# A minibinder against Hyphomicrobiaceae phosphoglycolate phosphatase

A lone aspartate stands out among the otherwise uncharged residues of this site on phosphoglycolate phosphatase from Hyphomicrobiaceae. It sits in a proline-rich loop, beside a helical surface of serine, leucine, alanine and glutamine. A 63-residue minibinder meets the site mainly through two helices and the loop between them. All structures and outcomes described here are computed predictions, and none has been measured.

Target sequence: MVRAVVFDLDGTLIDSALDIHAAANRVLREQGLTELDLPTLKSFVGEGVRVLMQRCLDHAHASTSPEDIQQAVAHFLEIYAEDPAKHTVIYPGVQDLLAKLQSRGDRLGICTNKPEAITRTVLKDLGLTSTFRVVVGGDTLPTRKPDPSGLLATIAQLGSKPDETIYVGDSEVDAATAQAAGVKFVLFTKGYRKSPVASIPHWRAHDTFAEIESALITNDATANG

Starting binder sequence: MTKEKYFETGAWLVKQYKEGNLTGENVLYIMERKIEYNSKVKGEDVSDGKEIYEEVKKYLESQ

Computed backbone of the complex, before any changes:
Amino acid sequence: MVRAVVFDLDGTLIDSALDIHAAANRVLREQGLTELDLPTLKSFVGEGVRVLMQRCLDHAHASTSPEDIQQAVAHFLEIYAEDPAKHTVIYPGVQDLLAKLQSRGDRLGICTNKPEAITRTVLKDLGLTSTFRVVVGGDTLPTRKPDPSGLLATIAQLGSKPDETIYVGDSEVDAATAQAAGVKFVLFTKGYRKSPVASIPHWRAHDTFAEIESALITNDATANG
Amino acid sequence: MTKEKYFETGAWLVKQYKEGNLTGENVLYIMERKIEYNSKVKGEDVSDGKEIYEEVKKYLESQ
């Protein structure tokens, strides 16, 4: 049985807030609606594009009928997909960690609420296409995080089990997903969470990928704790 | 969760089984955890999910 390490994407491996913000605000601007500042928009990320756009429309006091939300989602995706990694950067230490995990024989996957096709485009643009054996996006299944189905499917496709898997994410949604799936959760604290670290269930919490590397590779947290 | 969404989830999992990406045991376990999540965390009536689960189970047993 092989250890799996599964990652969230936005706010965990990559800082994508600038690109998401630009696309969301273009939708709002083209509808004649008030644009959002970056901190507000960032607080809407993590539950999928439909929730993101509903929150944007709600905040702008726009109509939010199911059809209005669906049109905003379609418009956002059209804009965002044009160049989804334009200003997106990989967090410091991520590439080193991923390389070391692979060299140890860990199988790597992504479980994100970002649409799968856009996720694959972003990974390609950032040079990460071959790193992840399995990619599950927000539309890969009919459900999304915190429903555990996507994470469980990722783990199974990697040839692993929940008790032999570590899930790395940055938010309340990721913590809830890991809990529902029965998977150890590492919280990266410098992403898009809204709550204090102490209020988010986790196995480990770290503010740098160097420390996450130590927790996953150098230090056995069970032996030290 | 609607019965339609349970069916769509089951269909996707069965497709992964047919493609060799999941075992039948994987499919059933994932559906069980999904039903448990919807029942215990979301507080929903899961009778539709259990019905779809049994149909998926019957299909997998016939393979």

In the starting model, binder helix 1 lies against the target loop around T140 to P142. The binder's connecting loop reaches target A156 and Q157, and helix 2 covers target D147, S149, L152 and A153. Each candidate makes one change to the working design, the best design so far, and is compared with it. Residues numbered above 63 always belong to the target.

## Helix 2 beside target L152 and A156

The first candidate is R33K, in helix 2. The arginine rests against target L152 and A181 and hydrogen-bonds to the backbone of A180. The change is computed to be favorable and enters the working design. The lysine keeps only the L152 contact, and elsewhere binder M1 leaves target T143. A smaller positive group may sit more easily here, but the contacts, which show only losses, do not explain the gain.

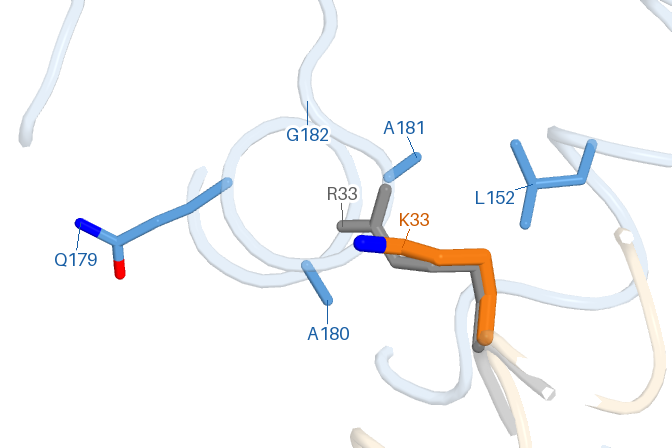
R33K near target L152, A180 and A181, with the old side chain in gray, the new one in orange and target residues in blue. Throughout, dashed lines are the polar contacts of just the one model drawn; the text goes by what most predictions agree on, which may be fewer bonds.

N26G removes a helix 2 side chain that lies against target A156. This candidate is far inferior by the score, and N26 stays. The binder can no longer be placed on the target with confidence. Glycine offers no side chain to cover the alanine and tends to destabilize helices, and either effect could contribute.

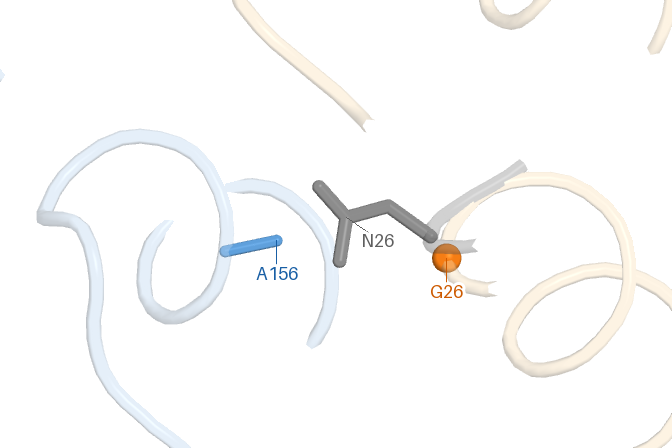
N26G beside target A156.

## Helix 1 and the connecting loop

W12M replaces a helix 1 tryptophan that touches target T140, L141 and A153 and hydrogen-bonds to the T140 backbone. The change is computed to be unfavorable and is dropped. Methionine still meets T140 and L141, but loses A153 and the hydrogen bond. Its side chain has no donor to stand in for the indole NH, a likely reason for the decline.

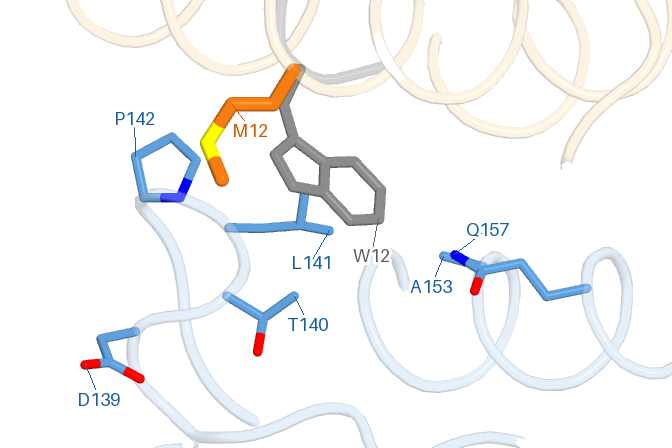
W12M among target T140, L141, P142 and A153.

Q16F, a turn further along helix 1, alters a glutamine that only grazes target Q157. The candidate is far inferior by the score, so the working design keeps Q16. No reliable bound arrangement emerges. A rigid aromatic ring may be too bulky here, and it is a poor partner for the polar amide of Q157.

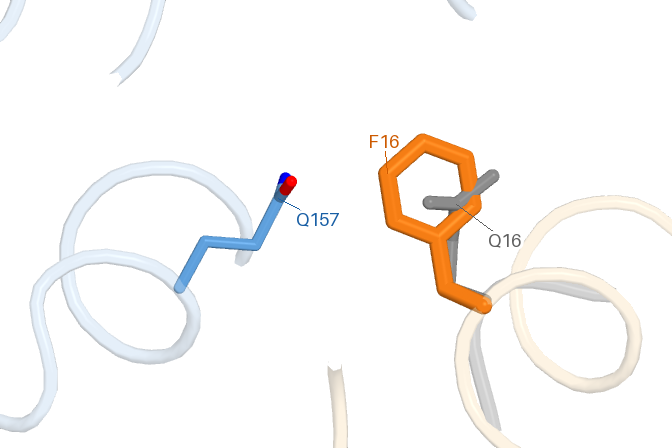
Q16F next to target Q157.

K5Y falls near the start of helix 1, where the lysine makes marginal contact with target P142. The score is essentially unchanged, and K5 remains. Tyrosine scarcely reaches P142 either, although binder K34 gains a hydrogen bond to target T143. Aromatic rings often stack well on proline, but this position seems too peripheral to allow it.

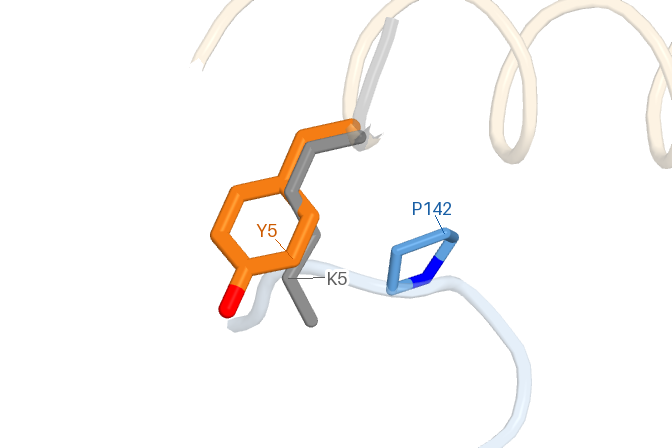
K5Y near target P142.

N21L is in the connecting loop, where the asparagine leans on target Q157. This candidate is superior by the score and becomes the working design, now R33K+N21L. Leucine lies against the same glutamine and adds no new partner, so the contacts leave the gain unexplained. One possibility is that the loop settles better without asparagine.

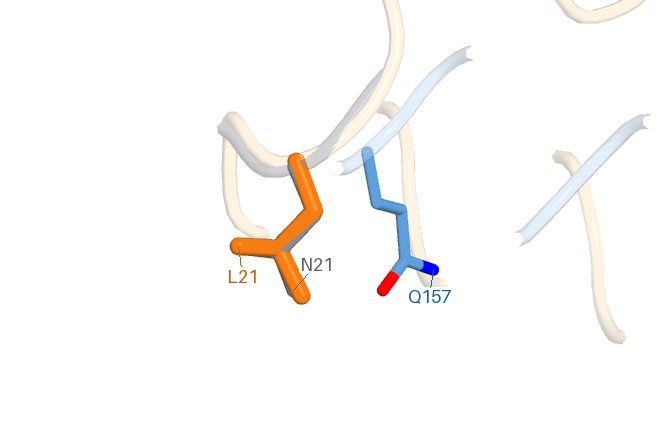
N21L beside target Q157.

## Helix 2 along the target from D147 to A156

I30K puts a charge in the middle of helix 2, where isoleucine nestles among target S149, L152 and A153. The change is computed to be strongly unfavorable and is not kept. The prediction yields no trustworthy placement of the binder. Lysine would probably have to shed water against this largely nonpolar patch, with little to compensate its charge.

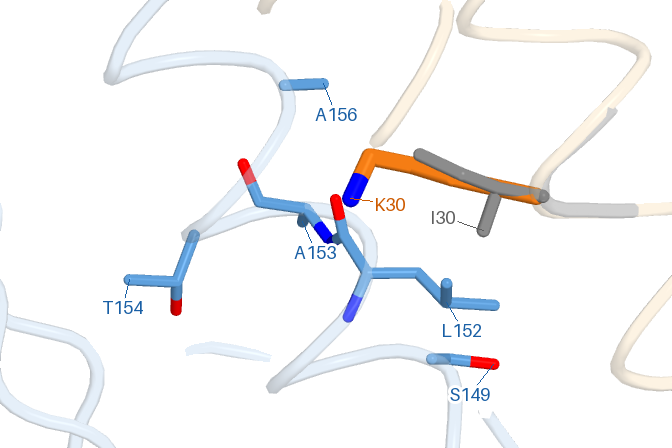
I30K laid onto the earlier design's pose, with target S149, L152, A153 and A156.

N26R exchanges the asparagine against target A156 for a long, positively charged side chain. The candidate is far inferior by the score, and N26 is retained. Its position on the target is too uncertain to assign contacts. Taken with the glycine result, this suggests that position 26 needs a side chain but cannot accommodate the length or charge of arginine.

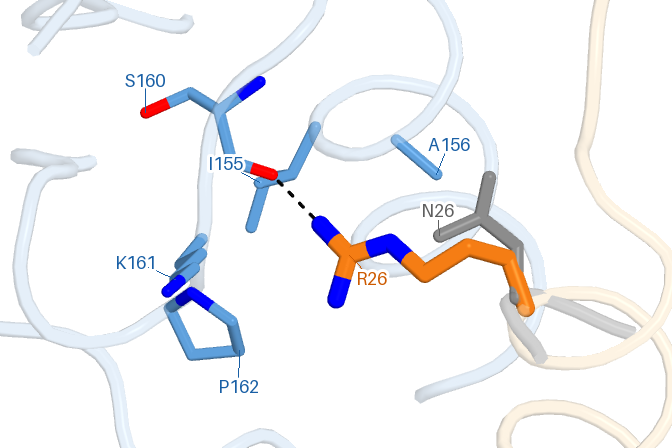
N26R with target I155, A156, S160, K161 and P162.

K34N replaces the helix 2 lysine that forms a salt bridge with the site's aspartate, target D147. This candidate is far superior by the score, and the working design becomes R33K+N21L+K34N. Asparagine engages D147 through a hydrogen bond. A short, neutral amide may match the spacing better, and it has less flexibility to lose than lysine. A salt bridge is not automatically the best way to meet a carboxylate.

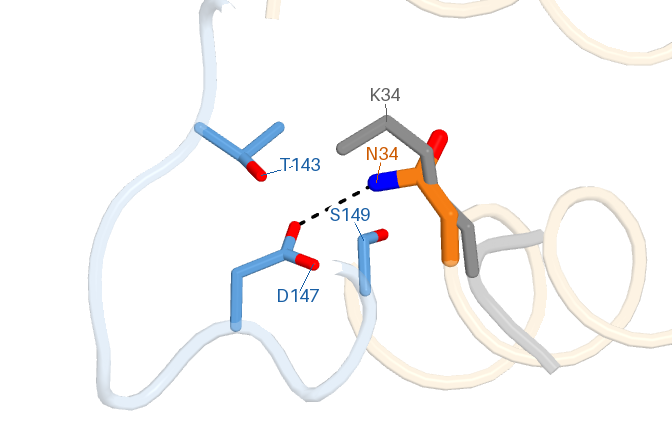
K34N near target T143, D147 and S149.

## Helix 1 at the target loop around P142

T9V swaps a hydroxyl for a methyl group on a helix 1 residue that rests on target P142. The change is computed to be neutral, and T9 stays. Valine touches the same proline. The two side chains share a branched shape, which probably matters more here than polarity.

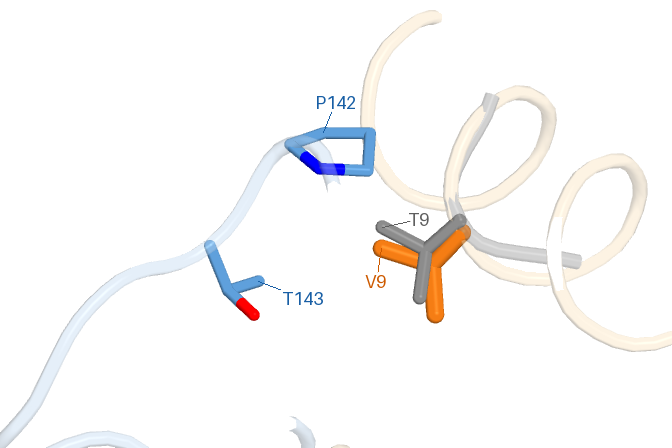
T9V beside target P142 and T143.

W12N puts a small amide in place of the tryptophan that spans target T140, L141 and A153 and bonds to the T140 backbone. The candidate is about level by the score, so W12 remains. Asparagine preserves the backbone hydrogen bond and the L141 contact. Elsewhere, binder K5 settles against P142 and binder L13 against L141, while binder L22 parts from Q157. Since methionine lacks the hydrogen bond and is unfavorable, a donor may count for more than bulk. That inference is tentative, because neighboring contacts shift and the two changes are made in different working designs.

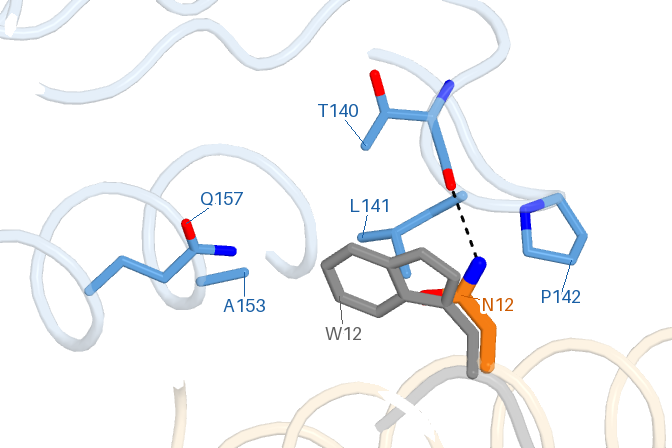
W12N among target T140, L141, P142 and A153.

## Around target A156, P142 and Q157

N26D gives the helix 2 residue facing target A156 a negative charge. The change is computed to make little difference and is not adopted. Aspartate lies on A156 as asparagine does. The two are nearly the same shape, so all the variants at this position are consistent with a need for a compact side chain.

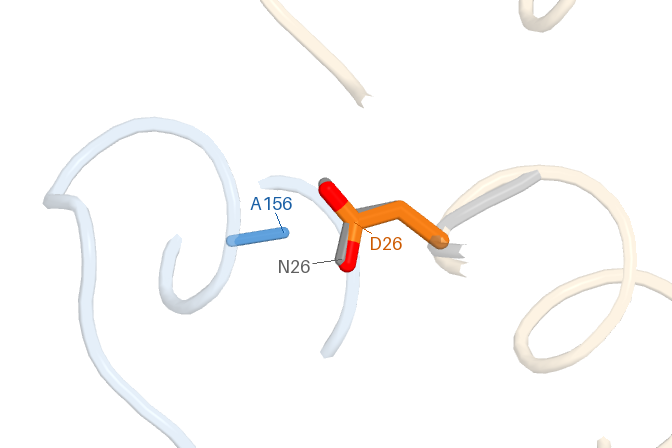
N26D beside target A156.

K5L puts a nonpolar residue in place of the helix 1 lysine at the fringe of target P142. The score hardly moves, and K5 is kept. Leucine only brushes the proline. With lysine, tyrosine and leucine faring alike, this position appears to contribute little.

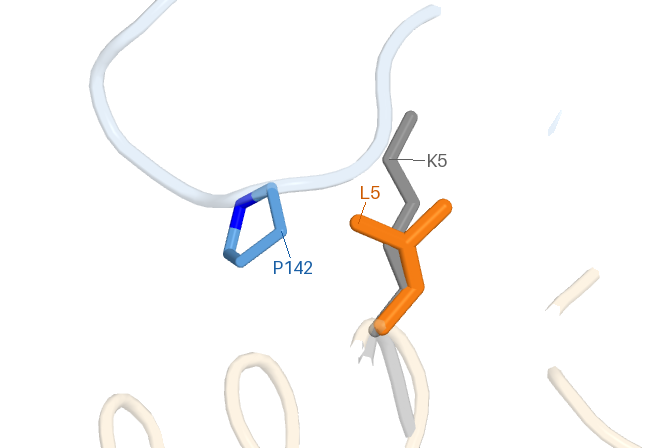
K5L near target P142.

L21S shrinks the loop leucine that rests against target Q157. The change is computed to be neutral, leaving L21 in place. Serine stays in contact with Q157 and also hydrogen-bonds to it. Hydrophobicity alone therefore cannot account for the preferences here. Leucine's nonpolar surface and serine's hydrogen bond may be comparable ways to meet the glutamine.

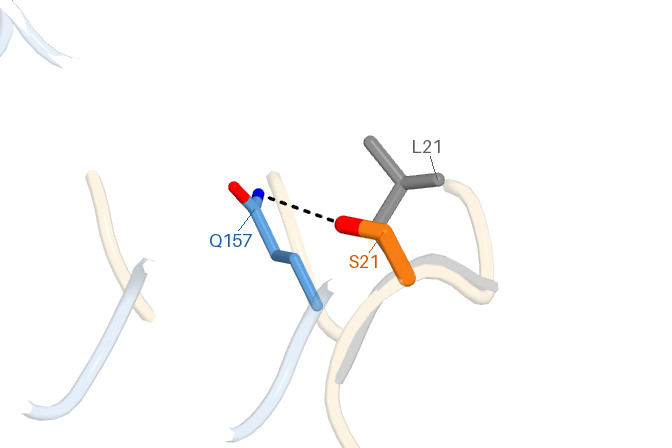
L21S next to target Q157.

## Helix 2 over target L152

I30L substitutes an isomer for the isoleucine seated on target S149, L152 and A153. The candidate is far inferior by the score, and I30 stays. Leucine holds L152 and A153 but loses S149, and binder Y29 comes away from L152. Binder N34 gains a hydrogen bond to S149 and binder K5 moves against P142, without making up the difference. The patch probably depends on isoleucine's particular shape, so that moving a branch disturbs the neighboring packing as well.

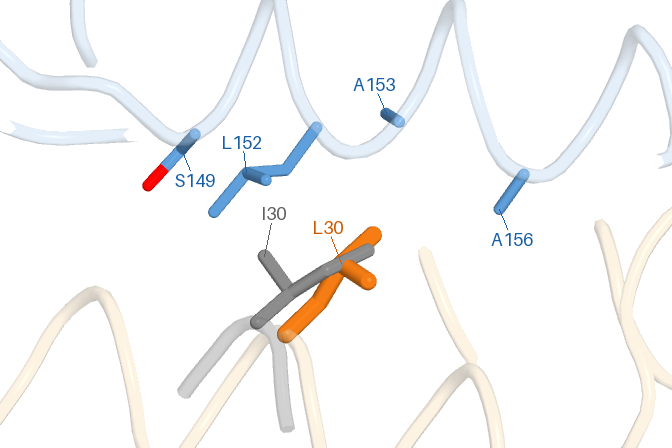
I30L among target S149, L152, A153 and A156.

Y29F removes the hydroxyl from a helix 2 tyrosine that lies on target L152. The candidate is about equal by the score, and Y29 is retained. Phenylalanine keeps L152 and also reaches target P162. The ring seems to supply the useful contact, with the hydroxyl dispensable.

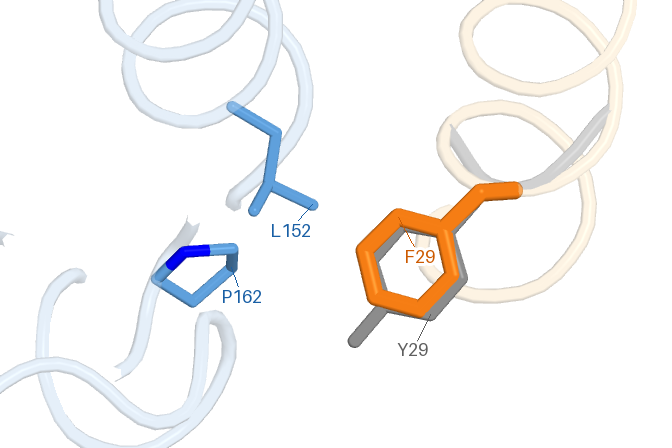
Y29F with target L152 and P162.

## The interface as a whole

The best design overall is R33K+N21L+K34N. It is far superior to the start by the score, and its interface is predicted with confidence. In this model, binder Q16 hydrogen-bonds to target Q157, and binder M1 again touches target T143.

Final binder sequence: MTKEKYFETGAWLVKQYKEGLLTGENVLYIMEKNIEYNSKVKGEDVSDGKEIYEEVKKYLESQ

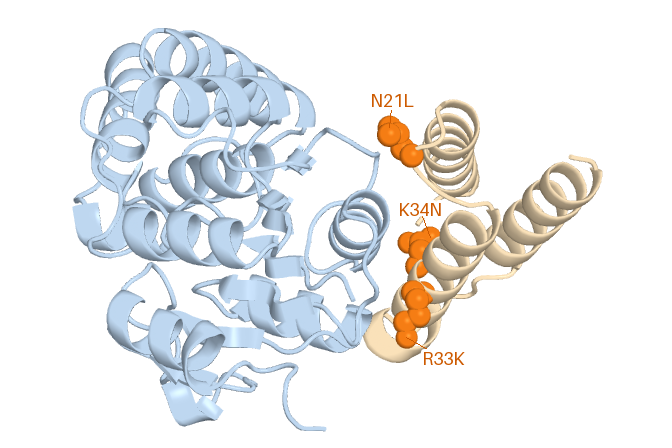
The whole final complex, with the target in pale blue, the binder in pale orange and the side chains that differ from the start as orange spheres.

The predictions favor a closely fitted helix 2. Binder position 30 calls for isoleucine against target S149, L152 and A153, and position 26 for a compact asparagine or aspartate against A156. At position 34, an asparagine hydrogen-bonded to D147 is strongly preferred to a salt-bridging lysine. Beside L152, lysine is preferred to arginine at 33, and either tyrosine or phenylalanine serves at 29. Binder Y37 covers P146, D147, P148 and A180, though no candidate tests its importance.

On helix 1 and the loop, the predictions favor tryptophan or asparagine at 12, both able to donate a hydrogen bond to the target T140 backbone. Facing Q157, they favor glutamine at 16 and leucine or serine at 21. Positions 5 and 9, near P142, tolerate the changes tried but gain nothing from them.

The choices to avoid, by these predictions, are lysine or even leucine at 30, glycine or arginine at 26, phenylalanine at 16 and, less severely, methionine at 12. Across this site, side-chain shape and well-placed hydrogen-bond donors appear to matter more than added bulk or charge.